Methyltransferase-like protein 5 is an animal enzyme known for methylating ribosomal RNA. The site considered here is a largely hydrophobic patch where helices meet a beta sheet, with an exposed strand edge alongside.

The target sequence, which may be one domain of the protein: MESSFGDLQGKVVADLGCGCGMLAIGTVMMGATVAFGFDIDGEALQICQENLEELEVPAIELIQTDVKLLGGDQSKFHKFFDTVVLNPPFGTKHNHGSDMEFLKVALDISKTAVYSLHKTATRSHIVKKAADWGVKMKVLAQLRYDLPSTYKFHKKKSIDIEVDFIRFSHK

The starting design, a 69-residue minibinder: MRRSFLSIVMAVFALALLLSDSDDIIRITQHPGTPPNRFEYVHNGVRYDAELKVDDDGDLYVEARRIDQ

The predicted pose of the binder on its target:
């Protein structure tokens, strides 16, 4: 699969807060040359390694670190990756309020583009941040979640959670 | 590859990148009780039933069928 932006095929990709590896694996399946998964949670990375072995997905390197340490002008990773992807898990115990910090790090370490998921309700805040940071943004897709039907006696009432899929690019 | 690993987030990435030339925002809905790789989307006013799959080479693709209303 090749995107119209050309951000994944043949590219070096980072996944910030990669967890069990879903996005990193996906980027390689979409043609990335190599993906680096960064996460502070060693147990999550162990699960990710098991997933890589089970799925026989090559070209993924896992690095345990605090993602906030990767950013800044003096970082060895400054503008190192072609593309950075992130999907901070909602409801996590240690990622509260860190989505903007992770996004800033992603912008610092990317040459071309950052792809991130954010609640639609925060879109106006993200627009302001992108303007402050001098980067372009485009909402590519909106995902709507319905409440899972795991509750046997629950009426078929969905709870709508809306998430934006946003591409950021350097000017 | 096992379908249980494929997820709606992967589907969002794949679909949005495939259709990223459009000015229209792709609207993706995952319904309760469906597999995580199965979803509906609307693009340019047309509605689709779609499934994220992996081909024999290990590459992601989206199989979509237009839904008539």
């Amino acid at each position: 699969m090749e995107s119209s932006f050309g951000d994944l095929q043949g590219k070096v990709v980072a996944d910030l807060g990669c967890g069990c590896g879903m996005l990193a694996i996906g980027t390689v399946m979409m043609g990335a040359t190599v993906a680096f998964g960064f996460d502070i949670d060693g147990e999550a990375l162990q699960i990710c390694q098991e997933n890589l072995e089970e799925l026989e997905v090559p070209a993924i390197e896992l690095i345990q670190t605090d993602v906030k340490l990767l950013g800044g002008d003096q970082s060895k990773f400054h503008k190192f990756f072609d593309t950075v992807v992130l999907n901070p898990p909602f409801g996590t115990k240690h990622n509260h309020g860190s989505d903007m910090e992770f996004l800033k790090v992603a912008l610092d370490i990317s040459k071309t583009a950052v792809y991130s998921l954010h609640k639609t309700a925060t879109r106006s805040h993200i627009v302001k941040k992108a303007a402050d940071w001098g980067v372009k943004m485009k909402v590519l897709a909106q995902l709507r979640y319905d409440l899972p039907s795991t509750y046997k006696f629950h009426k078929k009432k969905s709870i709508d959670i809306e998430v934006d899929f946003i591409r950021f690019s350097h000017k | 590859m096992r379908r249980s690993f494929l997820s709606i987030v992967m589907a969002v990435f794949a679909l949005a990148l495939l259709l990223s030339d459009s000015d229209d925002i792709i609207r993706i809905t995952q319904h309760p009780g469906t597999p995580p790789n199965r979803f509906e989307y609307v693009h340019n006013g047309v509605r689709y039933d779609a499934e994220l799959k992996v081909d024999d080479d290990g590459d992601l693709y989206v199989e979509a069928r237009r839904i008539d209303q």

The binder lays its first helix across target L23, M30, Y115, L143 and F165. A loop and strand then follow the sheet edge from target L140 to D146, while binder L60 sits against the target helix carrying M29.

All structures and outcomes here come from a prediction model, so real binding may differ. Each mutant is compared with the parent, meaning the best design so far, and mutations always refer to the binder.

What does F13S/D59F do? Binder F13 sits among target L23, M30, V85, Y115 and F165, while D59 only grazes target M29.

Prediction: a large loss. S13 keeps only target M30 and F165, and F59 meets M30 and G31. Serine probably leaves a hydrophobic pocket underfilled, though either mutation could contribute.

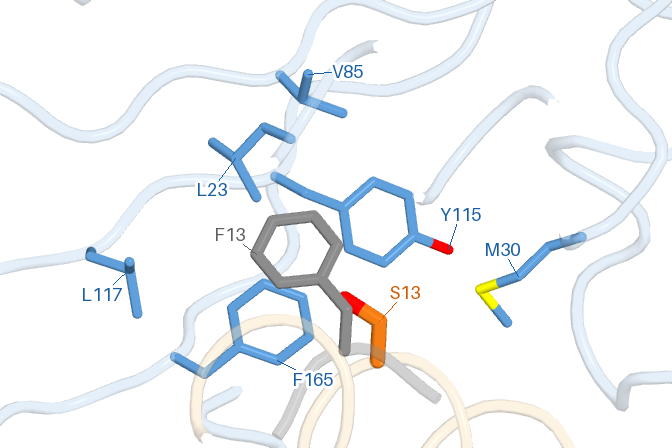
F13S near target L23, M30, Y115 and F165, with the old side chain gray, the new one orange and target residues blue. These views use one predicted model apiece and draw its polar contacts as dashes; the text counts only contacts that most of the models share.

How does Q30Y fare? Binder Q30 lies in the first strand, making backbone hydrogen bonds with target R144 and D146.

Prediction: affinity is higher in the model, and this mutant becomes the parent. Y30 keeps those bonds and adds contact with target Y145, while binder H31 settles against target D146. The added packing may help, though it is unclear which feature of tyrosine matters most.

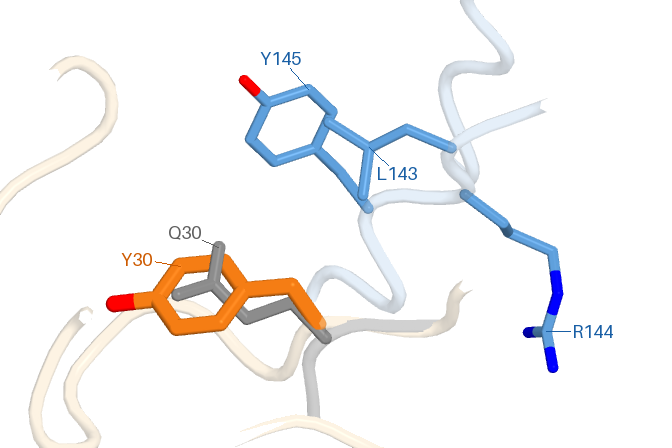
Q30Y beside target L143, R144 and Y145.

What about I25L/Y30F? Binder I25, in the loop after the helix, touches target V139 and A141. Y30 pairs with the target strand and leans on its Y145.

Prediction: the pair is predicted to weaken binding sharply. L25 adds target Q142, and F30 adds L143 while keeping tyrosine's contacts. Elsewhere, binder I8 loses target L143, H31 loses its packing with D146, and L60 loses its backbone bond to M29. These conservative swaps may shift the whole binder, but neither can be singled out.

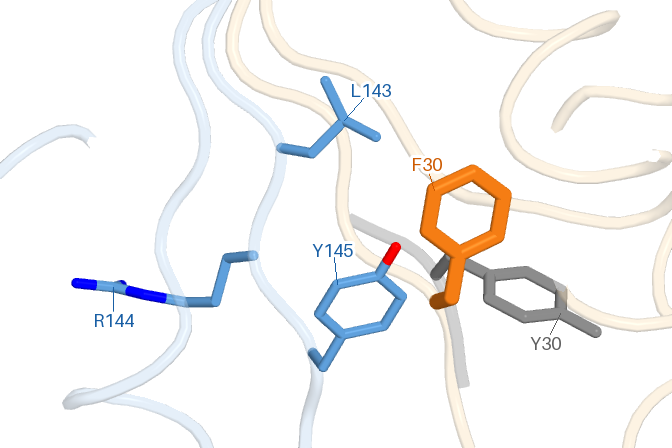
Y30F with target L143, R144 and Y145.

Where does V12L/P32A lead? Binder V12 points from the helix toward target L143 and F165, and P32, just past the strand, touches target Y145.

Prediction: a large predicted loss. L12 has the same partners as valine, while A32 keeps target Y145 and adds P148 and a backbone bond to D146. The contacts do not explain the drop, though leucine may fit poorly in a space suited to valine.

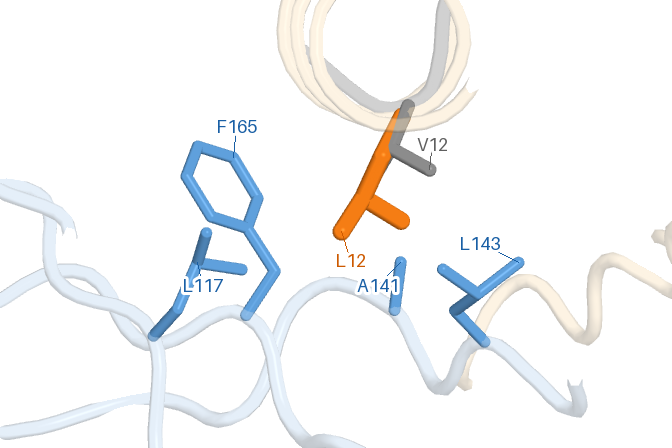
V12L among target L117, A141, L143 and F165.

What happens with L60D? Binder L60, in the fourth strand, rests against target G26, M29 and M30 and makes a backbone hydrogen bond with M29.

Prediction: affinity is expected to be far lower, and the model cannot place the binder reliably. A likely reason is that aspartate would have to shed water to lie against methionines, with little to compensate its charge.

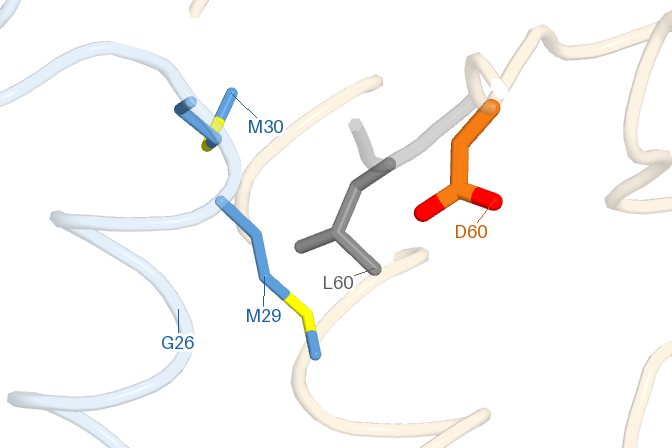
L60D near target G26, M29 and M30.

How does S20D/D21K compare? Just after the helix, binder S20 hydrogen bonds to the backbone of target S4 and touches target F5. Binder D21 only brushes target S4.

Prediction: a loss. D20 retains serine's contacts and adds target S3 and further hydrogen bonding to target S4, while K21 remains peripheral. The contacts offer no clear cause, and extra ones evidently need not improve a design.

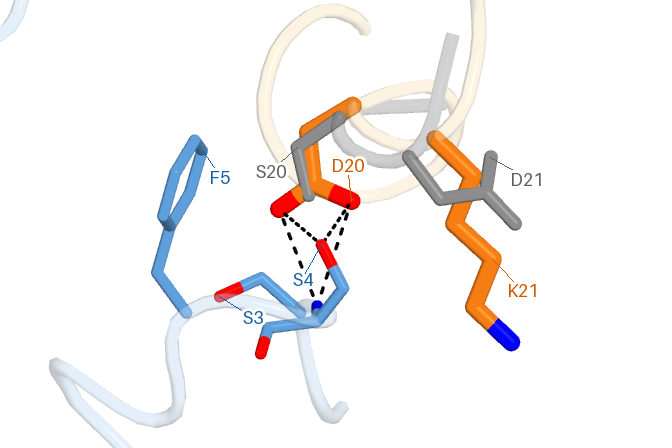
S20D/D21K beside target S3, S4 and F5.

What comes of V12N/I25F? Binder V12 contacts target L143 and F165, and I25 lies along target V139 and A141.

Prediction: binding is predicted to be much weaker, with no dependable arrangement of the complex. Asparagine puts a polar amide on the helix's hydrophobic face, a plausible cause, although the effect of F25 cannot be separated from it.

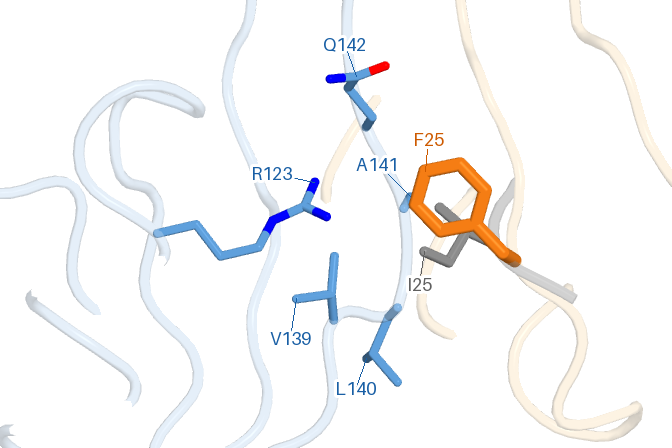
I25F near target R123, V139, L140, A141 and Q142.

What is the effect of S20K/G58D? Binder S20 engages target S4 and F5, while G58, in the fourth strand, makes only glancing contact with target M29.

Prediction: computed affinity is lower. K20 gives up serine's contacts for a backbone hydrogen bond to target K138, and D58 still hardly reaches M29. Binder V54 gains target M29, but L60 loses both G26 and its backbone bond to M29. Disturbance at either end of the interface could be responsible.

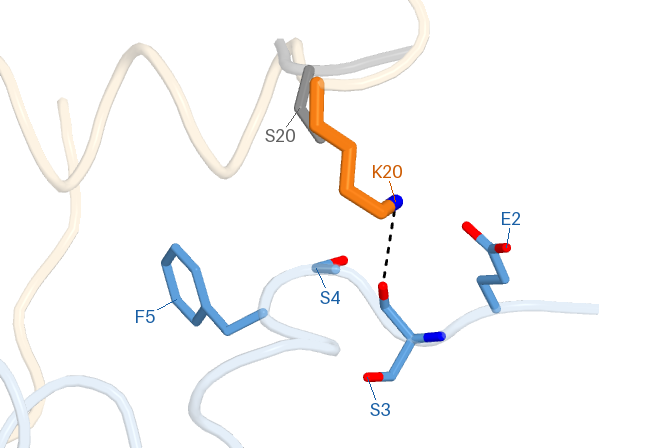
S20K with target E2, S3, S4 and F5.

And I26P/V46H? Binder I26, in the loop entering the first strand, touches target A141 and makes backbone hydrogen bonds with L140 and Q142. V46, in the third strand, has no lasting contact with the target.

Prediction: a predicted gain, so the parent now carries Q30Y/I26P/V46H. P26 keeps target A141 and the bond to Q142, but proline has no amide hydrogen and the L140 bond goes. Binder I25 gains target L140, and binder L17 gains target F5. Proline may stiffen the loop in a useful shape. H46 stays off the interface, but could contribute through the binder's fold.

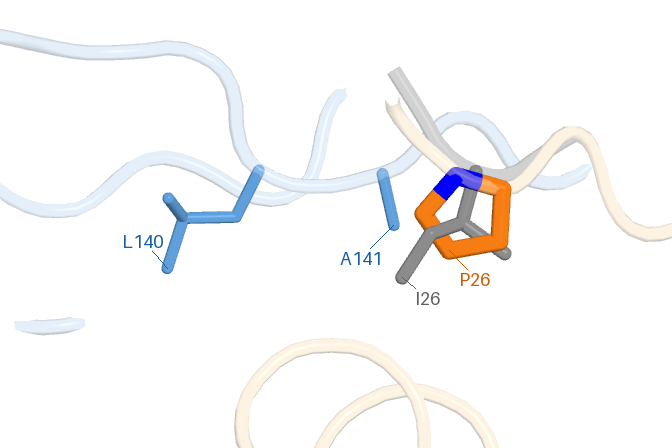
I26P next to target L140 and A141.

What does S4E/F13M change? Binder S4, in the opening loop, has no consistent partner on the target. F13 is surrounded by target L8, L23, M30, V85, Y115 and F165.

Prediction: affinity is essentially unchanged in the model, and the parent stays. E4 remains unengaged. M13 keeps target L23, M30 and F165, trading the others for G26 and T27. Together with the F13S mutant, this suggests that the pocket needs hydrophobic bulk but can do without a ring.

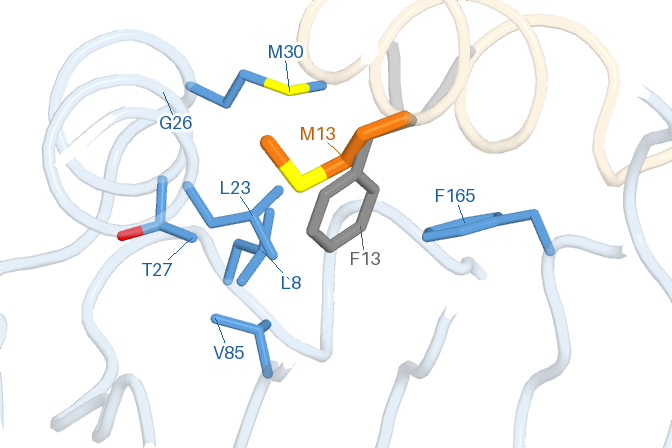
F13M among target L8, L23, G26, T27, M30, V85 and F165.

How does F5D turn out? Binder F5, also in the opening loop, covers target M22, M29 and L55.

Prediction: it is predicted to weaken binding. D5 keeps target L55, loses the methionines and sits close to target E54. Lost hydrophobic contact and repulsion between the negative charges probably both count, despite a new hydrogen bond from binder R27 to target Q142.

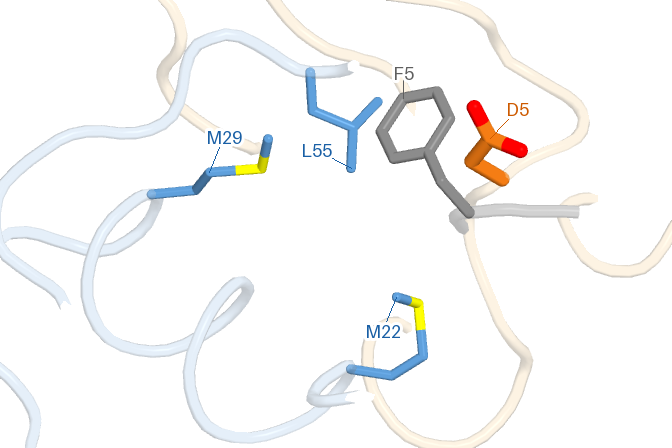
F5D near target M22, M29 and L55.

What follows from I25Y? In this parent, binder I25 runs alongside target V139, L140 and A141.

Prediction: no clear gain or loss, so isoleucine stays. Y25 keeps those neighbors, adds target Q142 and hydrogen bonds to target R123, while binder L18 loses target F5. There seems to be room for a ring here, which makes V12N the stronger suspect in V12N/I25F.

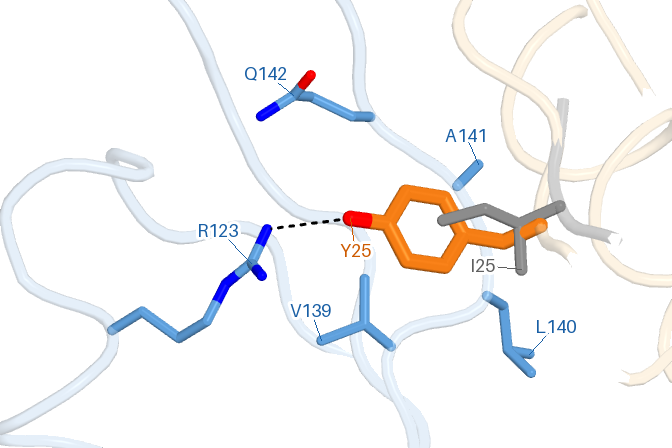
I25Y with target R123, V139, L140, A141 and Q142.

What does the model make of V12S/L18V? Binder V12 meets target L143 and F165, and L18, late in the helix, touches target F5.

Prediction: affinity is expected to fall steeply. S12 keeps only target L143, V18 has no persistent contact, and binder H31 loses its hydrogen bond to target D146. Serine may be too small and polar for valine's place, though this pair alone cannot show that.

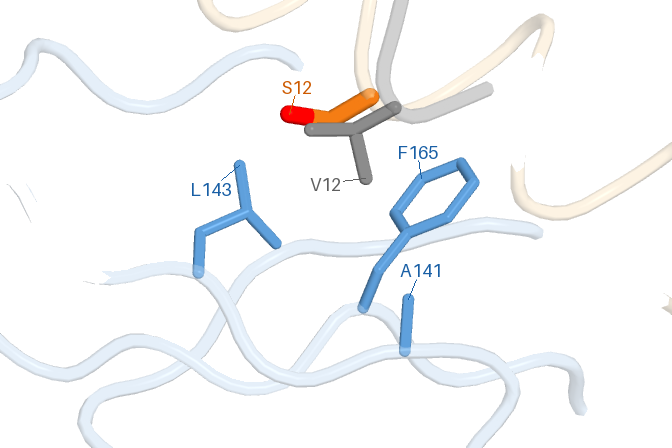
V12S near target A141, L143 and F165.

How about L18V/P32A? Binder L18 contacts target F5, and P32 now lies against target Y145 and L147.

Prediction: computed affinity holds about level, and the parent is retained. V18 again lets go of the target, and binder H31 again loses its hydrogen bond. A32 keeps proline's partners and adds a backbone bond to target D146. Since these mutations are tolerated together, the losses with V12L/P32A and V12S/L18V probably trace to position 12.

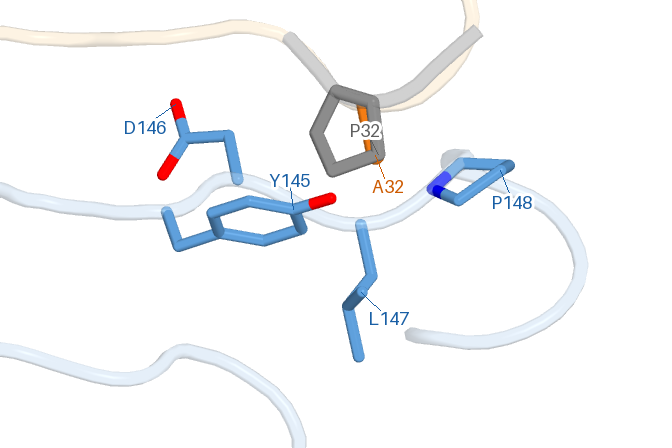
P32A beside target Y145, D146, L147 and P148.

What does L17F bring? Binder L17 sits on the helix among target F5, L8 and Y115.

Prediction: a loss in modelled affinity. F17 keeps these neighbors and reaches target M30, but binder M10 loses target G26. The larger ring may nudge the helix out of its preferred position.

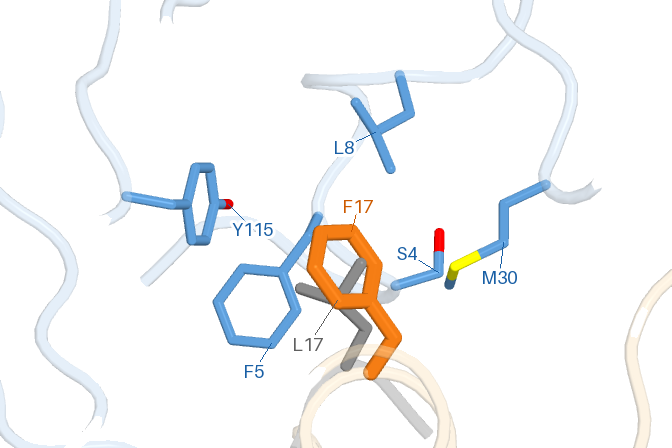
L17F among target S4, F5, L8, M30 and Y115.

What is the result of A16F? Binder A16 faces target L140 and F165 from the helix.

Prediction: the mutation is predicted to weaken binding greatly, and the model settles on no trustworthy complex. The helix probably lies so close to the sheet here that a methyl group fits and a phenyl ring does not.

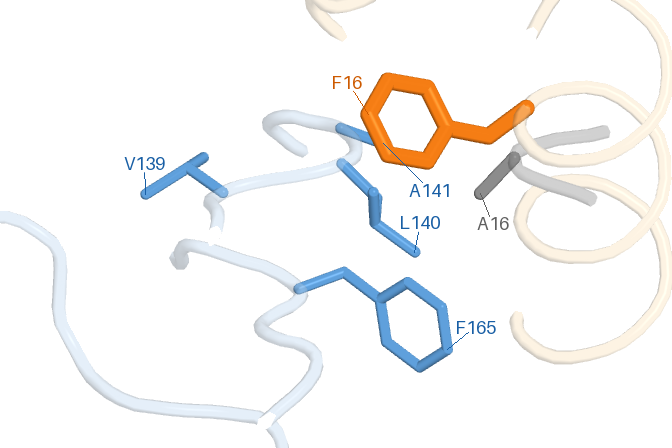
A16F laid onto the parent's pose, with target V139, L140, A141 and F165.

Where does M10V leave things? Binder M10 extends from the helix to target M22, I25 and G26.

Prediction: little change in computed affinity, so methionine is kept. V10 touches only target G26, while binder S20 gains a hydrogen bond to target S4. Methionine's longer reach appears to add little.

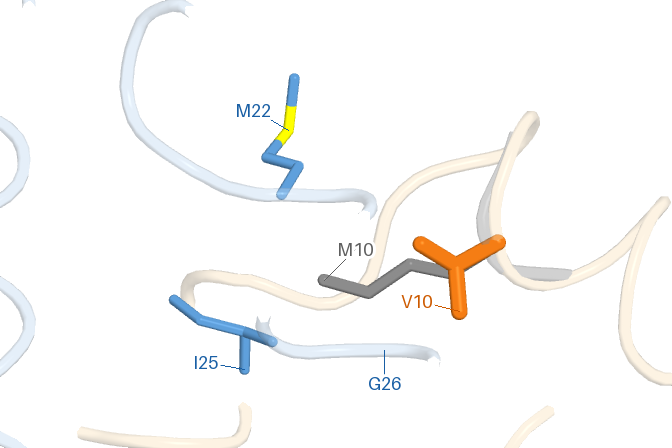
M10V near target M22, I25 and G26.

The best design overall is Q30Y/I26P/V46H, with higher predicted affinity than the start and a confidently modelled interface.

Its sequence: MRRSFLSIVMAVFALALLLSDSDDIPRITYHPGTPPNRFEYVHNGHRYDAELKVDDDGDLYVEARRIDQ

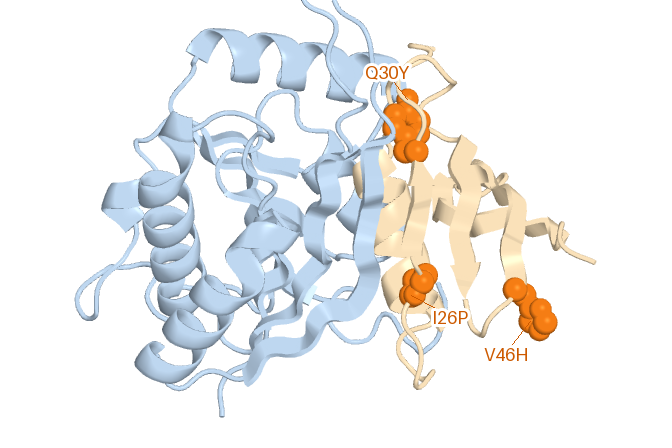
The final complex, with the target pale blue, the binder pale orange and the side chains that differ from the start as orange spheres.

For this target, the predictions favor a hydrophobic helix face whose side chains are closely matched to the available space. Binder position 13 takes a large nonpolar residue, phenylalanine or methionine, against target L23, M30 and F165. Valine appears best at 12, alanine is preferred to phenylalanine at 16, and leucine is preferred to it at 17. On the flank, binder F5 and L60 supply hydrophobic cover around target M29.

Along the sheet edge, the predictions favor backbone pairing with target Q142, R144 and D146, with tyrosine at binder position 30 against target Y145. Proline at 26 is favored too, though it was tested only with H46. Binder positions 10, 18, 25 and 32 tolerate some change without improving.

The changes to avoid are aspartate at binder positions 5 and 60, added bulk at 16 and 17, and probably small or polar residues at 12 and 13. Charge at 20 and the I25L/Y30F pair also deserve caution, although the individual mutations were never isolated.